# Nanobody substitutions at a protein-tyrosine kinase interface

The target is a non-specific protein-tyrosine kinase from unclassified Candidatus Omnitrophota.

Target sequence: MVIQKIGDSKVDPRIVTYFDPKALISEQYKILRTNVLSANAKRPLKTLVITSSLHSEGKTITALNLAMAIAQSTQKPKVLLIDADMRRGRVARYLGVEQKTGLTEILTEKADPSQTLFHIDIENLTFLSSGAVAENPAELLASDGMQRLLADMKTQFDHVIIDTPPIISVTDSGIIGALADGVLLVIQAGRTQRGIVQRATELLEQAHCKTIGHVLTNIEYHLPEYIYRYL

Starting nanobody sequence: QVKLQQSGGGLVQPGGSLRLSCAASESVASARSVGWYRQAPGNQRELVATIFLAGNTNYADSVKGRFTISRDNAKNTVYLQMNNLEPGDTAVYYCNLERWKGYGSYYSYWGQGTQVTVSS

Co-folded model of the target and the binder:
């Protein structure tokens, strides 16, 4: 089998785990990997939703670095990163690839995974871009099609990481988070106020999401930082 | 319609090995899954091994460590290497290929079947 391999691309430098797996920042993502994968001792954590309170809090960069750190485990697990932000998806952009079809096309039955999944030079890390901007993202994410796609991907991959829009802005991440084994909330430290974080947490609870922790990022010329917390 | 042509089976002594082949008339590389099932007399058809689009494999517990599924995308062919065969492996083996049809639906195609007999 050959999932489409996209050749050398200009991966965004903030995906530090791609360029320097041994850097201090990359080691922090490996610690995050360990904490996330051990968050539920009763059952394996297979699906993980990444969201934030607001835009530009580093959620997509976090999702990419976390997925790469997981794929770099010595067991070489098969990892899928889905860009489920069908409004403003940026995963393909951060990877430096042109990907015209993705999740939107699958959920509107214009394509299937054999036409949309791709990898770069990391064989055990597969990507699904958001595709074209969807007119009705929340409805597509709530559809039976999305549930069946996730079930199918869970049989084919050891871990499925799902990047979603901010929880305060739209309902998308809550819809998908309710289907996932856990949700990770990304927060920009020193910028996002506590009231906003509390509101995001409340929205996730109202959506019946299992928030397994928070990641603090420091984006003001600083290296990413994080705090892990069990709920 | 996808056509699946099987070859390889036969009679073998316990502990022996066989390799099954299944040539597809269409791409195995783009298939949702390709795999092998088997059916002994009086039993239901059971999964033996599957390889999925992304390369993940799944094996029945009874064959783990003894059987290996592989594929050659250039030849549109899937293989089952069966080692350390036991009398309980005696069955008709069927190749299977699945393609996406739509939401939660798959086209499923089957080979003609190949007899494997392990004599004690």
């Amino acid at each position: 089998m050959v999932i489409q391999k996209i050749g050398d691309s200009k991966v965004d430098p903030r995906i530090v785990t791609y360029f320097d797996p041994k850097a201090l920042i990359s080691e922090q993502y490996k610690i995050l990997r360990t904490n996330v994968l051990s968050a539920n001792a009763k059952r394996p954590l297979k699906t993980l939703v990444i969201t934030s309170s607001l835009h530009s809090e580093g959620k997509t960069i976090t999702a990419l670095n976390l997925a790469m750190a997981i794929a770099q485990s010595t067991q070489k697990p098969k990892v899928l990163l889905i860009d489920a932000d069908m409004r403003r998806g940026r995963v393909a952009r951060y990877l430096g690839v042109e990907q015209k079809t993705g999740l939107t096309e699958i959920l509107t039955e214009k394509a299937d995974p054999s036409q949309t999944l791709f990898h770069i030079d990391i064989e055990n890390l597969t990507f699904l871009s958001s595709g074209a901007v969807a007119e009705n993202p929340a409805e597509l994410l709530a559809s039976d099609g999305m549930q069946r796609l996730l079930a199918d991907m869970k049989t084919q991959f050891d871990h499925v990481i799902i990047d979603t829009p901010p929880i305060i802005s739209v309902t998308d991440s809550g819809i998908i988070g309710a289907l996932a084994d856990g949700v990770l909330l990304v927060i920009q430290a020193g910028r996002t106020q506590r009231g906003i974080v509390q509101r995001a947490t409340e929205l996730l609870e109202q959506a019946h999401c299992k928030t397994i922790g928070h990641v603090l990022t420091n984006i003001e010329y600083h290296l990413p930082e994080y705090i892990y917390r069990y709920l | 319609q996808v056509k699946l042509q099987q070859s390889g089976g036969g009679l073998v002594q316990p502990g022996g090995s066989l390799r099954l082949s299944c040539a597809a008339s269409e791409s195995v590389a783009s298939a949702r899954s390709v795999g092998w099932y088997r059916q002994a007399p009086g039993n239901q058809r059971e999964l033996v091994a599957t390889i999925f689009l992304a390369g993940n494999t799944n094996y029945a517990d009874s064959v783990k460590g003894r059987f290996t599924i592989s594929r050659d995308n250039a030849k549109n062919t899937v293989y089952l290497q069966m080692n350390n065969l036991e009398p309980g492996d005696t069955a008709v083996y069927y190749c299977n290929l699945e393609r996406w049809k739509g939401y939660g639906s798959y086209y499923s195609y089957w080979g003609q079947g190949t007899q494997v007999t392990v004599s004690s």

All structures and binding effects here are computed predictions, so experiments might show something different.

## CDR2 and CDR3 around target Gln156 and Asp152

The first mutant combines F52I and Y106W (numbering is sequential along each chain). Binder Phe52, in CDR2, rests against target Gln156, while Tyr106, in CDR3, grazes target Asp152. Predicted binding with the pair worsens sharply, and no reliable pose emerges. Neither substitution can be singled out as the cause.

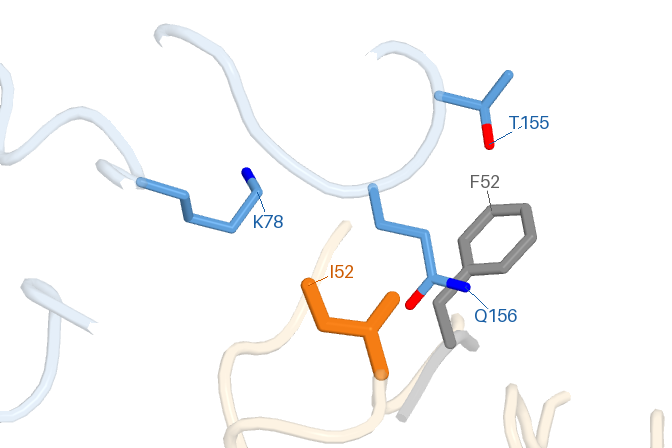
F52I is shown near target Lys78, Thr155 and Gln156, with the old side chain gray, the new one orange and target residues blue. Here and below, any dashes link polar atoms that lie close in one sampled model; the description keeps to bonds found in a majority of the models.

W100F and G104R both alter CDR3. Binder Trp100 lies against target Asp112, Pro113 and Ser114 and hydrogen-bonds to Asp152, while binder Gly104 just reaches target Arg148. Modelled binding after these substitutions is weaker. Phe100 keeps the packing but lacks the indole nitrogen and loses the hydrogen bond, while Arg104 forms a salt bridge with target Glu109. The loss may outweigh the gain, although the two effects are not separated.

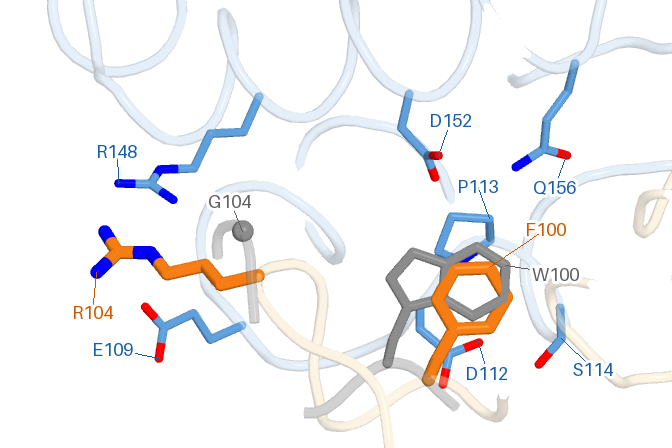
W100F and G104R are shown with target Glu109, Asp112, Pro113, Ser114, Arg148 and Asp152.

G55V adds a branched side chain where the binder's CDR2 brushes target Lys78. Relative to the running best, still the starting design, computed binding moves steeply downward. The mutant has no dependable pose, possibly because the loop needs glycine's small size or backbone freedom.

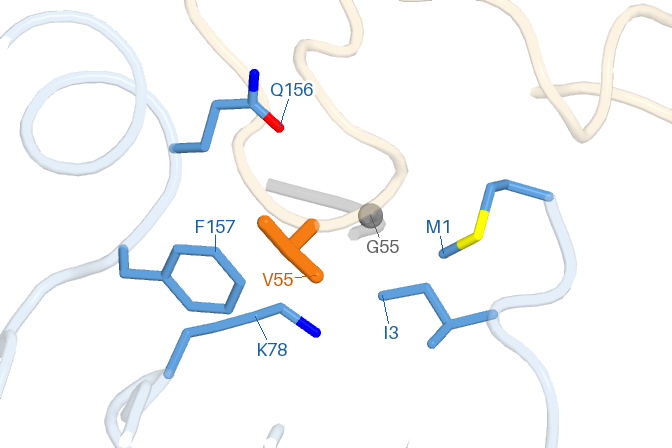
G55V is overlaid on the earlier pose, near target Lys78, Gln156 and Phe157.

## Contacts with target Ser114 and Phe157

The next mutant pairs S30N with A54I. Binder Ser30, in CDR1, lightly touches target Ser114, and binder Ala54 sits against target Phe157. With both in place, the nanobody is expected to bind less well. Asn30 packs against Ser114 and Ile54 still meets Phe157, but binder Tyr103 loses contact with target Leu107. The added bulk may disturb the fit some distance away.

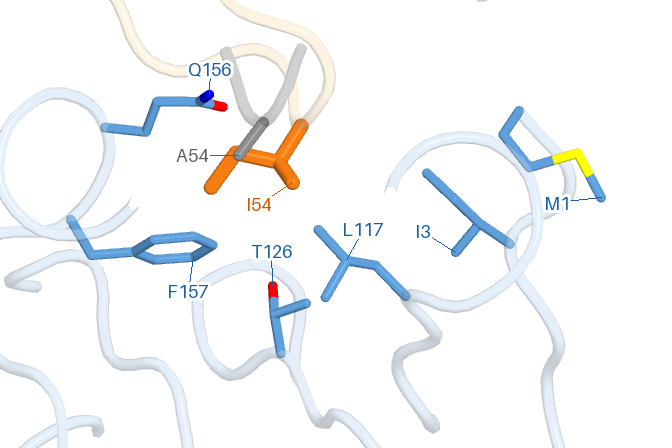
A54I is shown with target Leu117, Thr126, Gln156 and Phe157.

## CDR3 beside target Arg148

S105R replaces a binder serine that has no consistent target contact. Predicted affinity is neither appreciably raised nor lowered, and the running best is unchanged. Arg105 lies near the similarly positive target Arg148 and appears to find no favorable partner.

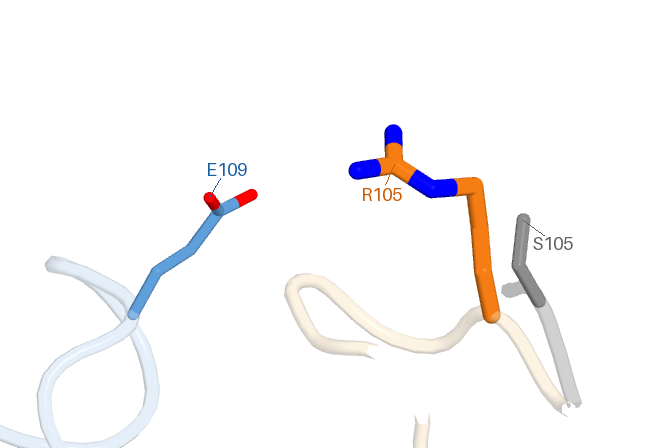
S105R is shown with target Glu109.

G104D places an acid where binder Gly104 skims target Arg148. Modelled binding with it worsens greatly, and the complex has no trustworthy pose. Opposite charges might be expected to attract, so the contacts do not explain this result.

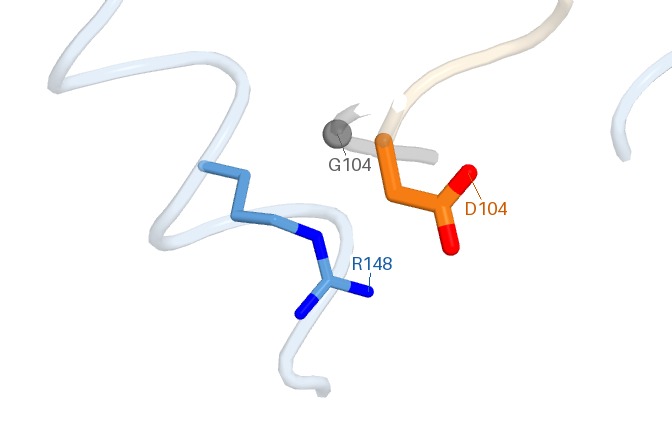
G104D is shown with target Arg148.

G104I gives the same glycine, beside target Arg148, a branched hydrophobic side chain. Predicted binding is much weaker, again without a reliable pose. Every mutant at this position fares worse, which suggests that the loop prefers glycine, although the arginine mutant retains a pose and also carries W100F.

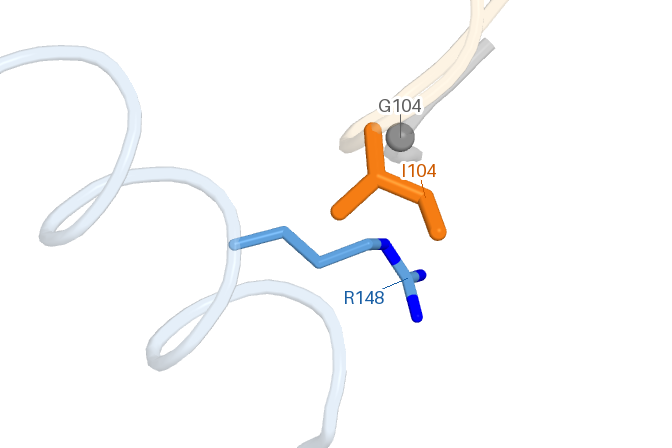
G104I is overlaid on the earlier pose, beside target Arg148.

## CDR1 at target Ser114 and CDR2 at target Gln156

S30L enlarges the binder serine that only glances off target Ser114. Computed binding moves downward from the running best. Leu30 packs against Ser114, and binder Arg32 gains a hydrogen bond to target Thr155. These added contacts leave the decline unexplained.

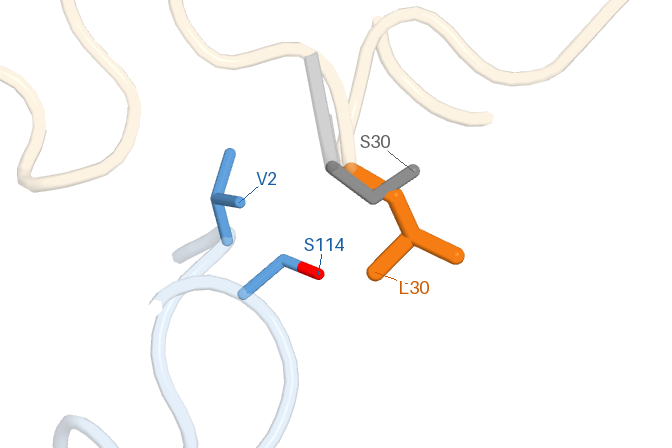
S30L is shown with target Val2 and Ser114.

N56F replaces a binder asparagine that lies against target Lys78 and Gln156 and hydrogen-bonds to the Gln156 backbone. The mutant is predicted to bind worse. Phe56 keeps both packing partners but cannot make the hydrogen bond, and binder Tyr103 again parts from target Leu107. Aromatic bulk seems a poor exchange for a polar contact here.

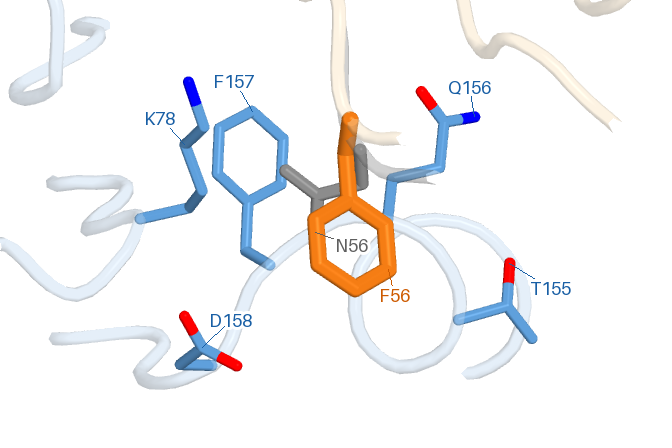
N56F is shown with target Lys78, Gln156, Phe157 and Asp158.

## The target's charged residues Glu109, Arg148 and Asp152

Y103D removes a CDR3 ring that contacts target Leu107, Glu109, Gly145 and Arg148, at a position that also has a backbone hydrogen bond to Arg148. Predicted affinity is raised, and this mutant becomes the running best. Asp103 keeps the hydrogen bond while giving up the ring's broad packing. A small acid may suit the neighborhood of the positive Arg148 better than tyrosine does.

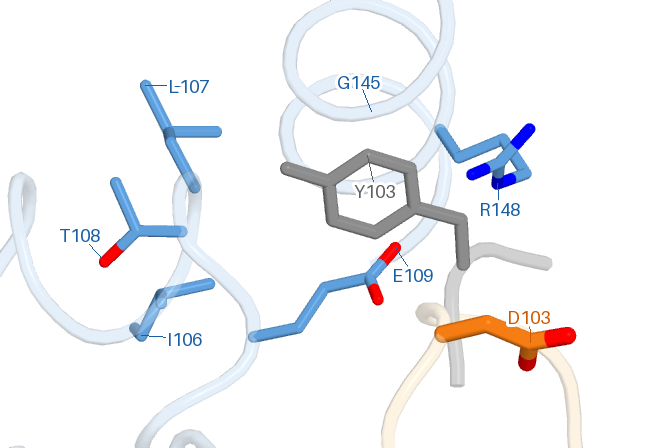
Y103D is shown with target Leu107, Glu109, Gly145 and Arg148.

R32D and G102R are made on the Y103D background. Binder Arg32, in CDR1, forms a salt bridge with target Asp152, and Gly102, in CDR3, grazes target Glu109. Computed binding with the pair worsens severely, leaving no credible pose. Asp32 would probably repel Asp152, but the change at position 102 could also be responsible.

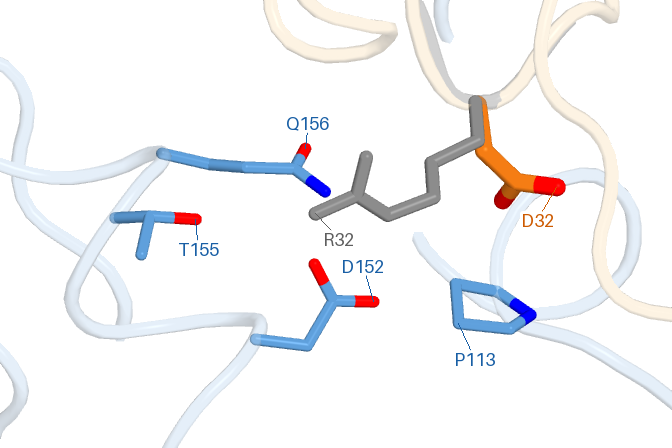
R32D is overlaid on the earlier pose, near target Pro113, Asp152, Thr155 and Gln156.

## CDR2 on the target's hydrophobic surface

L53T shortens a binder leucine that nestles against target Val2, Ile3, Pro113 and Ser114. Modelled binding after the substitution is far weaker, and the nanobody's placement becomes uncertain. Threonine is probably too small and polar to cover this largely nonpolar patch.

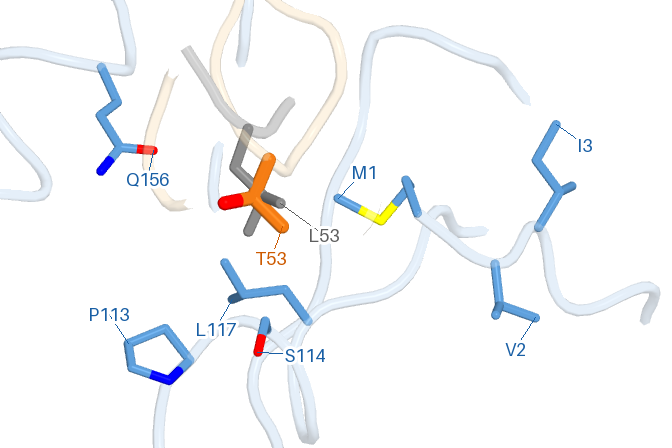
L53T is shown with target Val2, Ile3, Pro113 and Ser114.

A54P alters the neighboring binder alanine, which rests on target Phe157. Predicted binding moves far below that of the running best, with no reliable pose. Proline restricts the backbone and removes its amide hydrogen, so it may distort CDR2. Along with the earlier mutant containing A54I, this suggests little tolerance for a change of shape here.

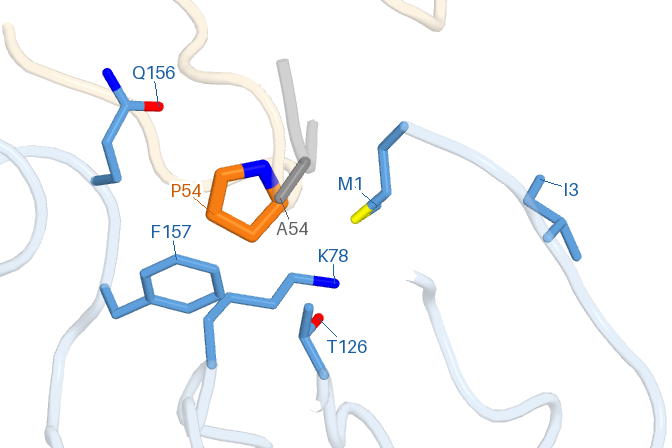
A54P is shown with target Lys78, Gln156 and Phe157.

## The loops facing target Glu109, Ser114 and Gln156

G102D adds an acid where binder Gly102 makes marginal contact with target Glu109. With it in place, the nanobody is expected to bind much worse, and no convincing pose is found. Repulsion from Glu109 is possible, but the mutant containing G102R also fares badly, so the loop may simply need glycine.

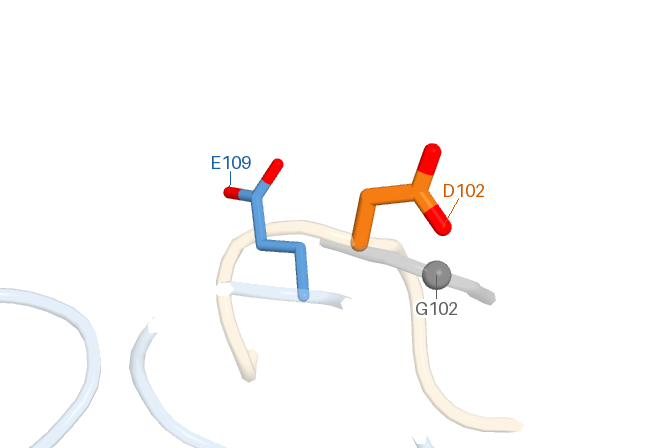
G102D is shown with target Glu109.

F52L and L53Y change adjacent CDR2 residues. Binder Phe52 contacts target Gln156, while binder Leu53 covers target Val2, Ile3, Pro113 and Ser114. Modelled affinity is raised, and both substitutions join Y103D in the running best.

The pose shifts. Leu52 still meets Gln156, while Tyr53 now lies against target Met1, Leu117 and Phe157 and makes a backbone hydrogen bond to Gln156. Binder Ala54 gains contact with target Lys78, as does binder Trp100 with target Met153. Binder Asn56 leaves Gln156 to hydrogen-bond with target Asp158, and binder Asp103 loses its backbone hydrogen bond to target Arg148. The larger ring at position 53 may seat the loop better on the hydrophobic surface, but neither substitution is tested alone.

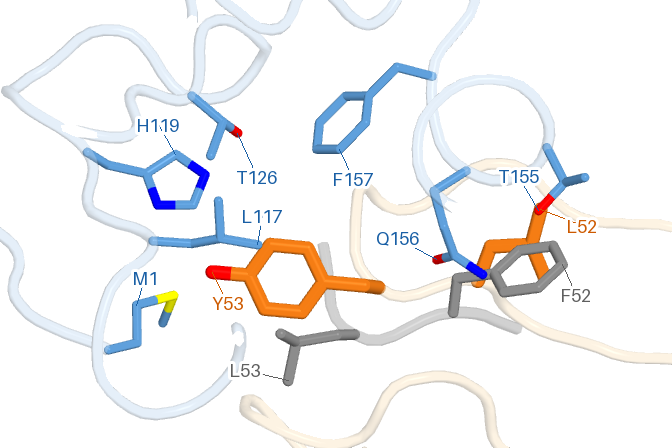
L53Y and F52L are shown with target Met1, Leu117, Gln156 and Phe157.

S30R and G55V enlarge two binder residues that lightly touch target Ser114 and Lys78, respectively. Predicted binding with them worsens sharply, and the pose is unresolved. G55V alone has a similarly large effect in the starting design and may suffice here, leaving the role of Arg30 unknown.

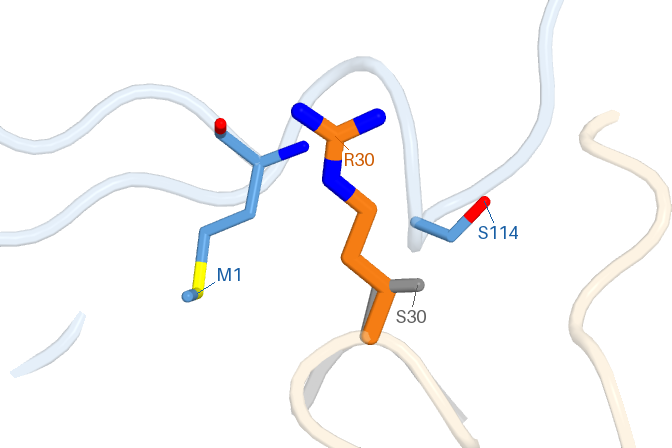
S30R is overlaid on the earlier pose, near target Met1 and Ser114.

S105R is now made alongside F52L, L53Y and Y103D, where binder Ser105 still lacks a steady target partner. Computed binding after the substitution is stronger, and it is carried forward. Arg105 forms a salt bridge with target Glu109 and packs against target Arg148 despite their like charges. Binder Asp103 loses packing against Arg148 but gains a backbone-to-backbone hydrogen bond with target Leu149. Because S105R is roughly neutral in the starting design, its benefit probably depends on the shifted pose, the nearby negative charge of Asp103, or both.

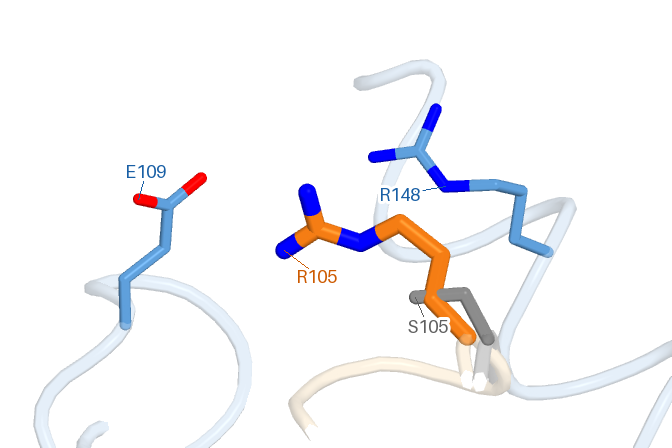
S105R is shown with target Glu109 and Arg148.

## The interface as a whole

The best design overall carries F52L, L53Y, Y103D and S105R. It is predicted to bind far better than the starting nanobody, and its interface is modelled with confidence.

Final sequence: QVKLQQSGGGLVQPGGSLRLSCAASESVASARSVGWYRQAPGNQRELVATILYAGNTNYADSVKGRFTISRDNAKNTVYLQMNNLEPGDTAVYYCNLERWKGDGRYYSYWGQGTQVTVSS

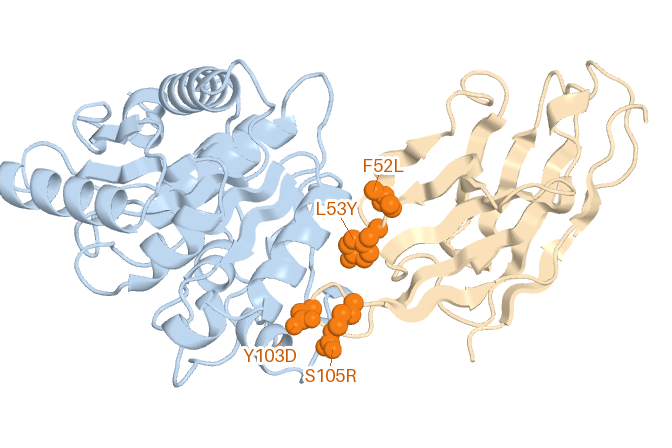
The final complex is shown with the target pale blue, the binder pale orange and the side chains that differ from the start as orange spheres.

In CDR2, the predictions favor Leu52 together with an aromatic Tyr53, covering target Gln156, Leu117 and Phe157. They also favor a small Ala54 against target Lys78 and Phe157, and a polar Asn56 that can hydrogen-bond to target Asp158. Target Asp152 is held by a salt bridge from binder Arg32 and a hydrogen bond from binder Trp100, whose large ring also spans target Asp112, Pro113, Ser114, Met153 and Gln156. Both binder residues appear worth keeping, although each is changed only in a double mutant.

In CDR3, the predictions favor complementary charges. In the final model, acidic binder Asp103 forms a salt bridge with target Arg148, and basic binder Arg105 forms one with target Glu109, though the arginine helps only in the later background.

The predictions disfavor replacing the binder's glycines at 55, 102 and 104, placing threonine at 53 or proline at 54, enlarging Ser30, and trading hydrogen-bonding side chains for phenylalanine. Against this target, they appear to reward preserved loop shape and well-placed charges more than added contact alone.